Minibinder design against an Rrf2 family transcriptional regulator

The target is an Rrf2 family transcriptional regulator from an Acidimicrobiia bacterium.

Target sequence: MRLELTSRTDLALRALRSLHDAGTRVKRADLAAELDTTPDFLARVVAPLVRQKWVTSERGPSGGYATDVSVASVSVFDLVAAIEGVPDESRCVLRSGPCDANERCALHDAWTRARNALTAELQTTRIID

Starting binder sequence: YSLADLSDEEFKAVKSLMKSVHRAAKDGNLDITEEQIEFLRNLPIDEEMIEDMVIDFYYGDDDDEDYDEEIVDEVRELLREIIRSLQ

Here is the predicted structure of the unmutated complex.
Amino acid sequence: MRLELTSRTDLALRALRSLHDAGTRVKRADLAAELDTTPDFLARVVAPLVRQKWVTSERGPSGGYATDVSVASVSVFDLVAAIEGVPDESRCVLRSGPCDANERCALHDAWTRARNALTAELQTTRIID
Amino acid sequence: YSLADLSDEEFKAVKSLMKSVHRAAKDGNLDITEEQIEFLRNLPIDEEMIEDMVIDFYYGDDDDEDYDEEIVDEVRELLREIIRSLQ
């Protein structure tokens, strides 16, 4: 687990915040221009947000993207999980693969505490103020 | 692996494939080309990616065409069958 967001997670976050701040439905092309990206790349990043039901998407002249009311309860952890996947918590920090049940690595307890603290902070940090 | 990992060219190929699958679900006439089959073989498509392809096709902000979403479940299932048959 790295502390750094991927570019697609960063774009997803900026898209959600921009849509929320707009308070209305925004055309794909307009949102892409605002976020300094292409409409096609934006569409690919927004699709999982629609699957999570945080964004609604409509076709046609009055269409575009809008946030659902559920976005107010979305944490940073929820967003990272939706875009990048849930981290494998069974992995050993010093060994490839899961920690040996009969032999704890030298950093096991410290790493577990640090990972749990980071996860707790991300789970309580909302993407919308 | 997600839609965001696709190039612009690959994403356009996904849209073309979805048109073919939509027609097959509606009319029963599957017209997938050899090129489209090879495209699918080279992608690690999972269930989430299938759903994201469906979402973009039926609910994307695209002014070109108005696709009948009544058959979305049939399209999803047909797409699963096609991808499974290539595994």
């Amino acid at each position: 687990m790295r502390l750094e967001l991927t570019s697609r997670t960063d774009l997803a976050l900026r898209a959600l915040r921009s849509l929320h701040d707009a308070g209305t439905r925004v055309k794909r092309a307009d949102l892409a221009a605002e976020l300094d990206t292409t409409p096609d790349f934006l569409a690919r990043v927004v699709a999982p947000l629609v699957r999570q039901k945080w964004v609604t998407s409509e076709r046609g002249p009055s269409g575009g993207y809008a946030t659902d009311v559920s976005v107010a309860s979305v944490s940073v952890f929820d967003l990272v999980a939706a875009i990048e996947g849930v981290p494998d918590e069974s992995r050993c920090v010093l060994r490839s693969g899961p920690c040996d049940a009969n032999e704890r690595c030298a950093l096991h307890d410290a790493w577990t505490r640090a990972r749990n603290a980071l996860t707790a902070e991300l789970q309580t940090t909302r993407i919308i103020d | 692996y997600s839609l965001a990992d696709l190039s612009d060219e690959e994403f356009k190929a996904v849209k073309s494939l979805m048109k073919s699958v939509h027609r097959a679900a509606k009319d029963g006439n599957l017209d997938i080309t050899e090129e489209q089959i090879e495209f699918l073989r080279n992608l690690p498509i999972d269930e989430e990616m299938i759903e994201d392809m469906v979402i973009d096709f039926y609910y994307g902000d695209d002014d070109d065409e108005d696709y009948d979403e009544e058959i979305v479940d049939e399209v999803r299932e047909l797409l699963r069958e096609i991808i499974r048959s290539l595994q």

Nothing here was measured: all structures and effects on binding are computed predictions.

1. L3V/F11K changed two binder residues that lay against target R44: L3 in the N-terminal loop and F11 in helix 1, which also touched target D40. Predicted affinity fell sharply relative to the starting design, which remained the working design. The variant could not be placed reliably on the target. A shorter side chain at 3 or a positive charge near the arginine could be responsible, but the two were not separated.

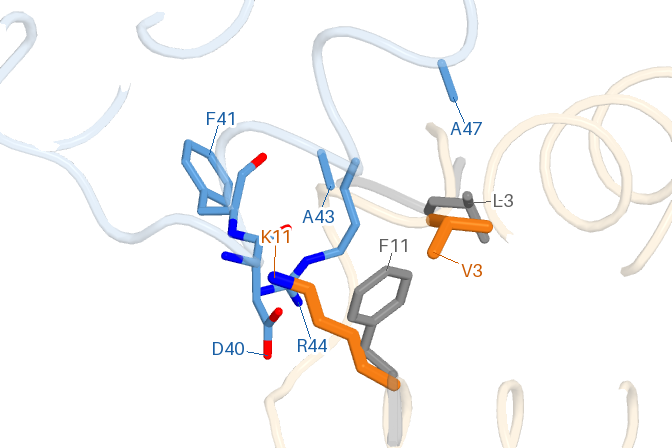
L3V/F11K laid onto the earlier pose near target D40, F41, A43, R44 and A47, with old side chains gray, new ones orange and target residues blue. In every panel, a dashed line is a polar contact in that particular model; the description keeps to bonds found in a majority of the models.

2. I55N put a polar amide in binder helix 3, where the isoleucine had rested on target V50 and R51. Predicted binding was about the same, and the mutation was not kept. N55 only grazed V50, and binder E51 and D52 lost packing. New contacts from the binder's N-terminal loop to target R8, A47 and R51 may have compensated.

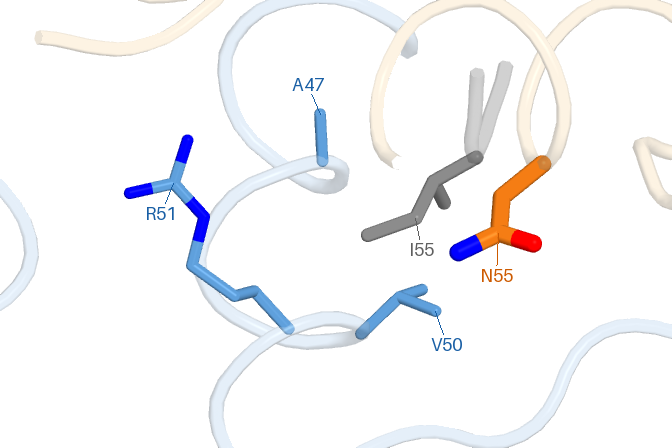
I55N with target A47, V50 and R51.

3. D5N/F11L removed the charge of binder D5, which had formed a salt bridge with target R8, and the ring of F11, which had lain against target D40 and R44. With this pair built in, the binder was predicted to be a looser partner, so it was dropped. No dependable binding mode emerged. Losing the salt bridge is a plausible cause, though neither mutation was tested alone.

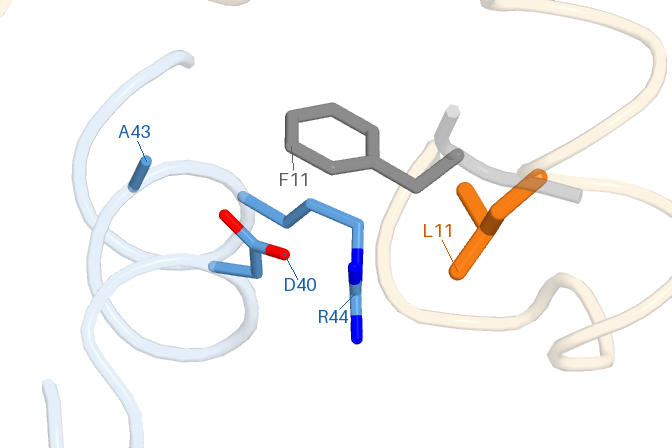
F11L with target D40, A43 and R44.

4. Y58F took the hydroxyl off a helix 3 tyrosine that just brushed target R59. The change seemed to do little for predicted binding and was not adopted. The backbone of F58 hydrogen-bonded to R59, while elsewhere some contacts formed and others disappeared, including the salt bridge from binder D56 to target R28. The hydroxyl appeared dispensable.

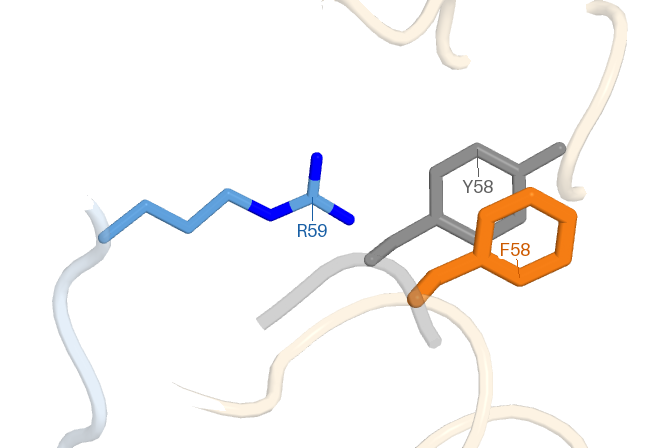
Y58F with target R59.

5. G60Y added a large side chain at the end of helix 3, where the glycine backbone had hydrogen-bonded to target R59. It improved predicted binding and entered the working design. Y60 lay against target R28, and binder A4 gained contact with target F41, although binder D56 lost its salt bridge to R28. An aromatic ring suits the long, flat-tipped side chain of arginine, which may explain the gain.

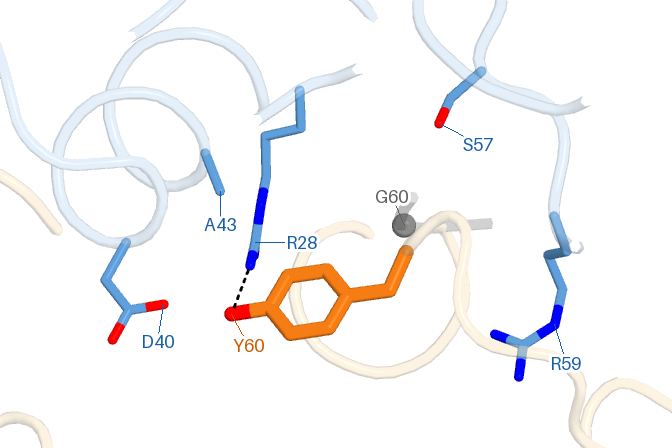
G60Y with target R28, D40, A43, S57 and R59.

6. D52W replaced a helix 3 aspartate that sat against target A47 and P48 and formed a salt bridge with target R51. When evaluated, it hurt predicted binding badly and was discarded. The model found no convincing placement for the binder. Tryptophan cannot supply the charge pairing and was probably also too bulky so close to the target helix.

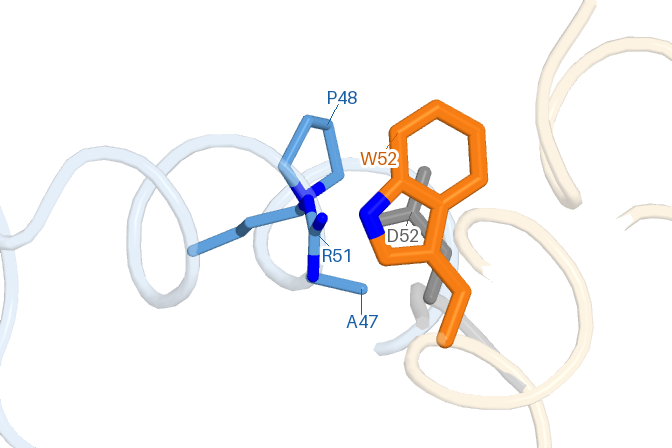
D52W with target A47, P48 and R51.

7. A4W/D5Y put two aromatics in the N-terminal loop. Binder A4 had touched target R8 and F41, and D5 had lain against R8 in a salt bridge. Predicted affinity fell far below that of the working design, which was retained. The modelled complex was too uncertain to show contacts. Crowding at 4 or loss of the acid at 5 could each account for this.

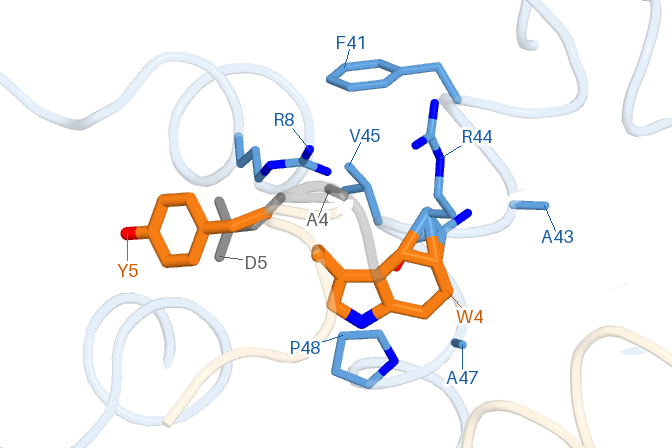
A4W/D5Y with target R8, F41, R44, V45 and neighboring residues.

8. D56V/D61A removed two binder acids. D56, in helix 3, had only grazed target A43 and R44. D61, in the following loop, had touched target K27, G63 and G64 and hydrogen-bonded to the backbone of target R28. Predicted binding was stronger, and both mutations were carried forward. V56 lightly touched target A43 and A47, and A61 brushed target R59. Binder F11, K15 and Y60 all gained contacts with target D40, that of K15 being a salt bridge. Shedding negative charge may have eased the approach to D40, but neither mutation can be credited alone.

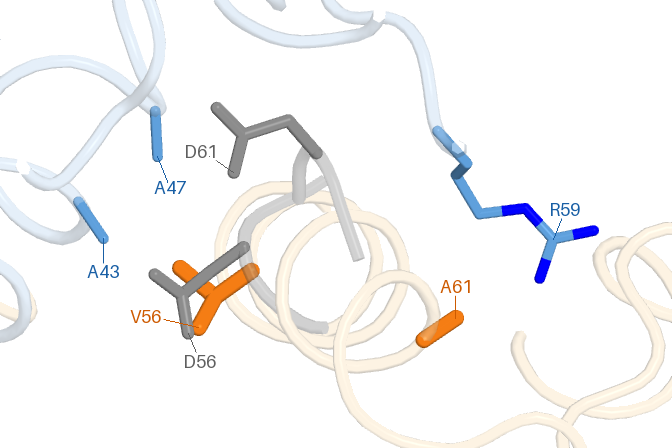
D56V/D61A with target A43, A47 and R59, the old binder laid onto the new pose.

9. F57G removed a helix 3 side chain that had no persistent contact with the target. The resulting binder was predicted to be a tighter partner and became the working design. G57 made no lasting contact either, but binder Y59 now rested on target R28 and the backbone of binder E65 bonded to target R59. The effect was presumably indirect, perhaps through freeing the end of the helix to settle.

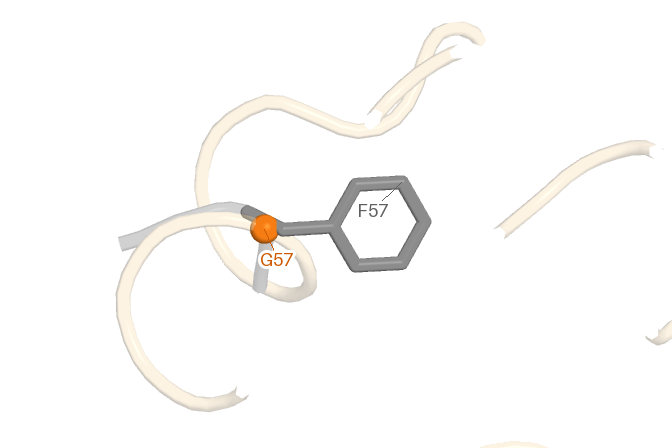
F57G, with no target residue close enough to draw.

10. I50M/Y58W changed two helix 3 residues. I50 had no regular target contact, while Y58 lay against target R59 and bonded to it through the backbone. The pair seemed to make no real difference to predicted binding and was left out. M50 stayed off the interface. W58 kept the hydrogen bond and spread over target S57, E58 and R59, so a wider footprint brought no evident benefit.

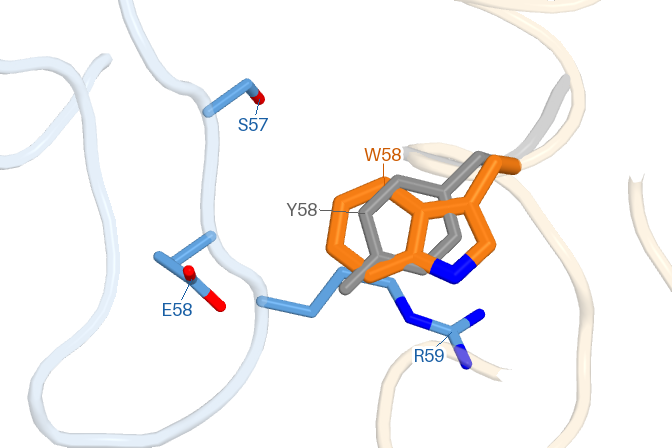
Y58W with target S57, E58 and R59.

11. D52I placed a branched hydrophobic residue where the binder's aspartate touched target A47 and P48 and paired with target R51. It greatly weakened predicted binding and was rejected. No trustworthy pose was obtained. Since isoleucine is much smaller than the tryptophan of trial 6, bulk alone seemed an insufficient explanation, and the loss of charge common to both became the likelier cause.

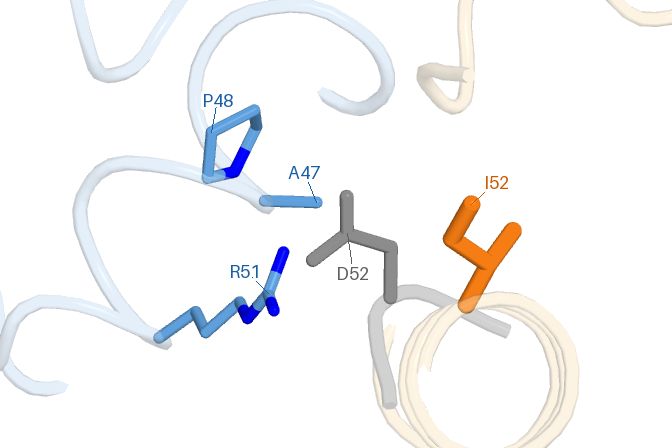
D52I with target A47, P48 and R51.

12. V56M lengthened a helix 3 side chain that had lightly touched target A43 and A47. In the evaluation it hurt predicted binding severely, so valine stayed. M56 held no consistent contact with the target. A long side chain may fit poorly opposite these alanines, though losing such light contacts does not by itself explain so large a drop.

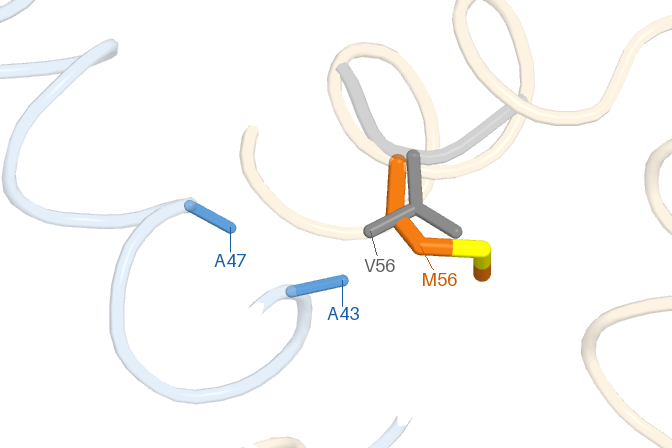
V56M with target A43 and A47.

13. L6Y altered an N-terminal loop residue whose backbone hydrogen-bonded to target R44. Predicted affinity fell relative to the working design, and leucine was retained. Y6 preserved the backbone bond, but binder S2 lost a hydrogen bond to target R8. The larger ring may have shifted the loop, although the contacts offered little evidence.

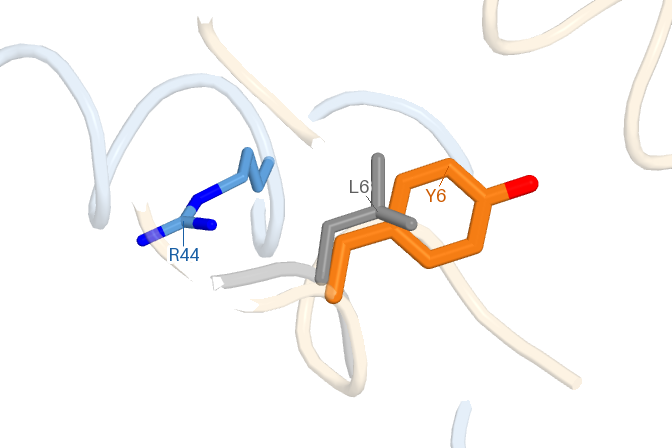
L6Y with target R44.

14. F11G/Y59V trimmed two binder aromatics: F11 in helix 1, which had lain against target D40 and R44, and Y59 in helix 3, which had rested on target R28. Binding was predicted to be stronger, and both joined the working design. G11 barely reached R44, and the backbone of V59 bonded to R28. Binder L3 gained a backbone bond to R44, A4 met target V45, and V56 settled against target A43. Binder Y60 lost a hydrogen bond to D40, and binder D63 lost a salt bridge to target R59. Smaller side chains may have allowed a closer fit. Credit could not be divided, but the F11 ring was evidently not essential here, so its loss need not explain trials 1 and 3.

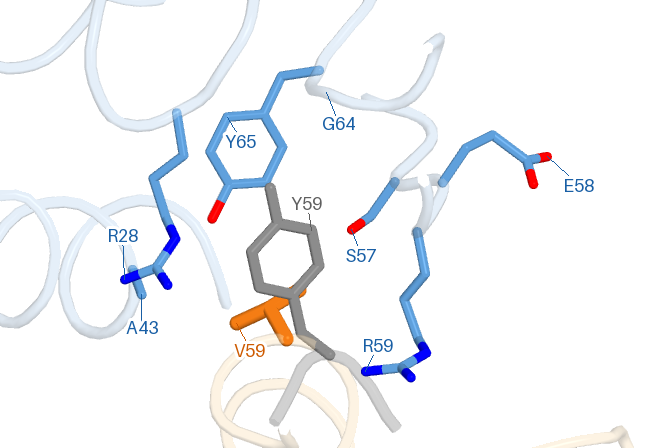
Y59V with target R28, A43, S57, R59 and neighboring residues.

15. A4G removed the methyl group that the N-terminal loop set against target R8, F41 and V45. The variant was predicted to be an essentially unchanged partner, and alanine was kept. G4 still faintly touched those residues and target R44. The position may need to be small more than it needs that methyl.

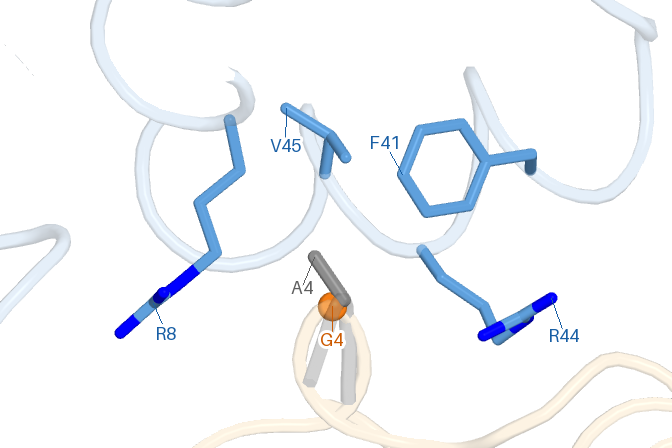
A4G with target R8, F41, R44 and V45.

16. A13I enlarged a helix 1 residue with no sustained target contact. The change seemed to do nothing appreciable to predicted binding and was not carried forward. I13 also stayed clear of the target, which probably explains the indifference.

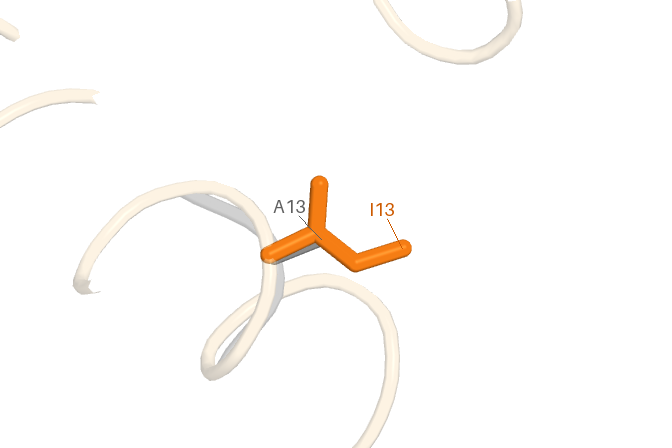
A13I, with no target residue close enough to draw.

17. D52I/A61R combined mutations in helix 3 and the following loop. Binder D52 had touched target A47, P48 and R51, forming a salt bridge with the arginine, and the backbone of A61 had bonded to target R59. The pair weakened predicted binding drastically and was set aside. The binder's position on the target was unresolved. D52I alone had done similar damage in trial 11, so little could be inferred about A61R.

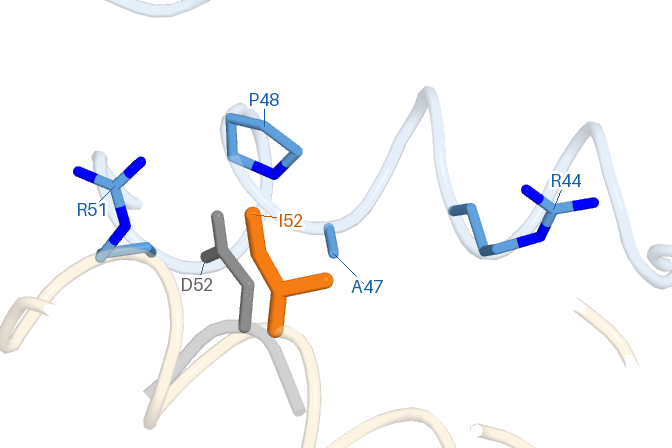
D52I laid onto the earlier pose, with target R44, A47, P48 and R51.

18. L3Y swapped in an aromatic for the loop leucine that both lay against target R44 and bonded to it through the backbone. Evaluated alone, it hurt predicted binding heavily, and the working design stood. No credible bound arrangement was found. Together with trial 1, where valine was one of two changes, this suggested that leucine's size and shape suit the site.

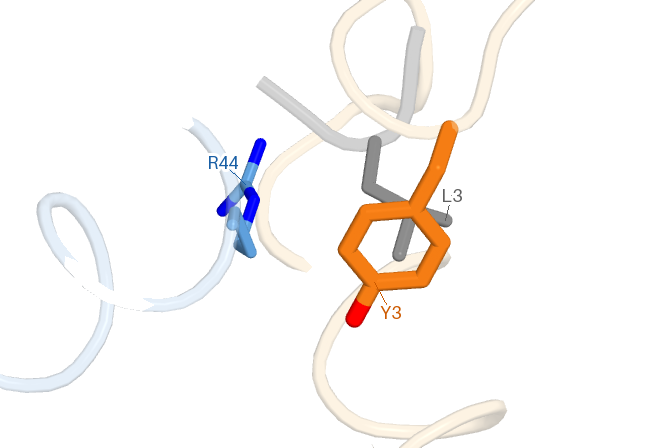
L3Y with target R44.

19. K15H/E65W changed binder K15 in helix 1, which lay against target D40 in a salt bridge, and binder E65, a loop residue whose backbone bonded to target R59. Predicted affinity dropped, and the pair was not kept. Neither new residue maintained contact with the target, and binder Y58 and V59 exchanged their backbone bonds to target R59 and R28 for other contacts. Histidine is shorter than lysine and mostly neutral, so the lost salt bridge is a likely contributor, but E65W may share responsibility.

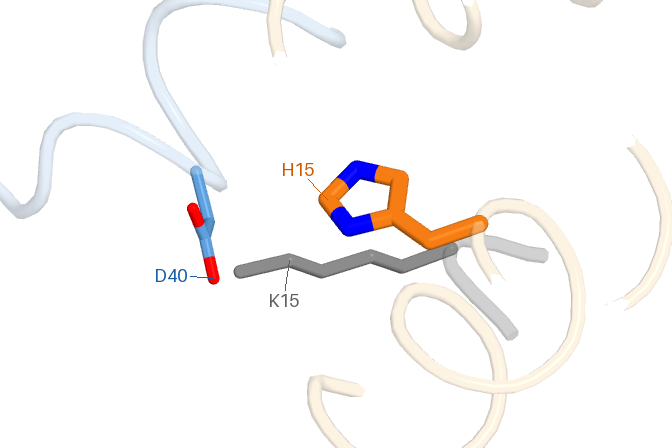
K15H with target D40.

The best design overall was the one from trial 14, carrying F11G/D56V/F57G/Y59V/G60Y/D61A. It was predicted to bind far better than the starting design, and its interface was modelled with confidence.

Final binder sequence: YSLADLSDEEGKAVKSLMKSVHRAAKDGNLDITEEQIEFLRNLPIDEEMIEDMVIVGYVYADDDEDYDEEIVDEVRELLREIIRSLQ

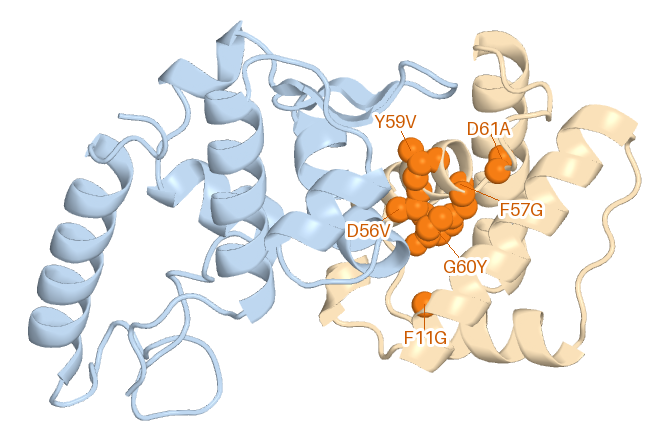
The final complex, with the target pale blue, the binder pale orange and side chains that differ from the start as orange spheres.

The predictions favor a binder that meets this target's charges at specific points. The clearest case is aspartate at binder position 52, paired with target R51 alongside binder E48; hydrophobic replacements at 52 were consistently damaging. Binder D5 opposite target R8 and binder K15 opposite target D40 also look worth keeping, although each was changed only as part of a pair.

Between these charges, the predictions favor a close fit with modest side chains: leucine at binder 3 against target R44, leucine at 6, alanine or glycine at 4 near target F41 and V45, and valine at 56 against target A43. The one added aromatic that was predicted to help was binder Y60, which ended up against target D40 and A43 and bonded to the backbone of D40. Around it, the favored designs had small residues at binder 57, 59 and 61, with backbone hydrogen bonds from this region holding target R28 and R59. Binder positions 13, 55 and 58 tolerated the changes tried. The things to avoid are aromatics in the binder's N-terminal loop, a long side chain at 56 and, above all, loss of the acid at 52.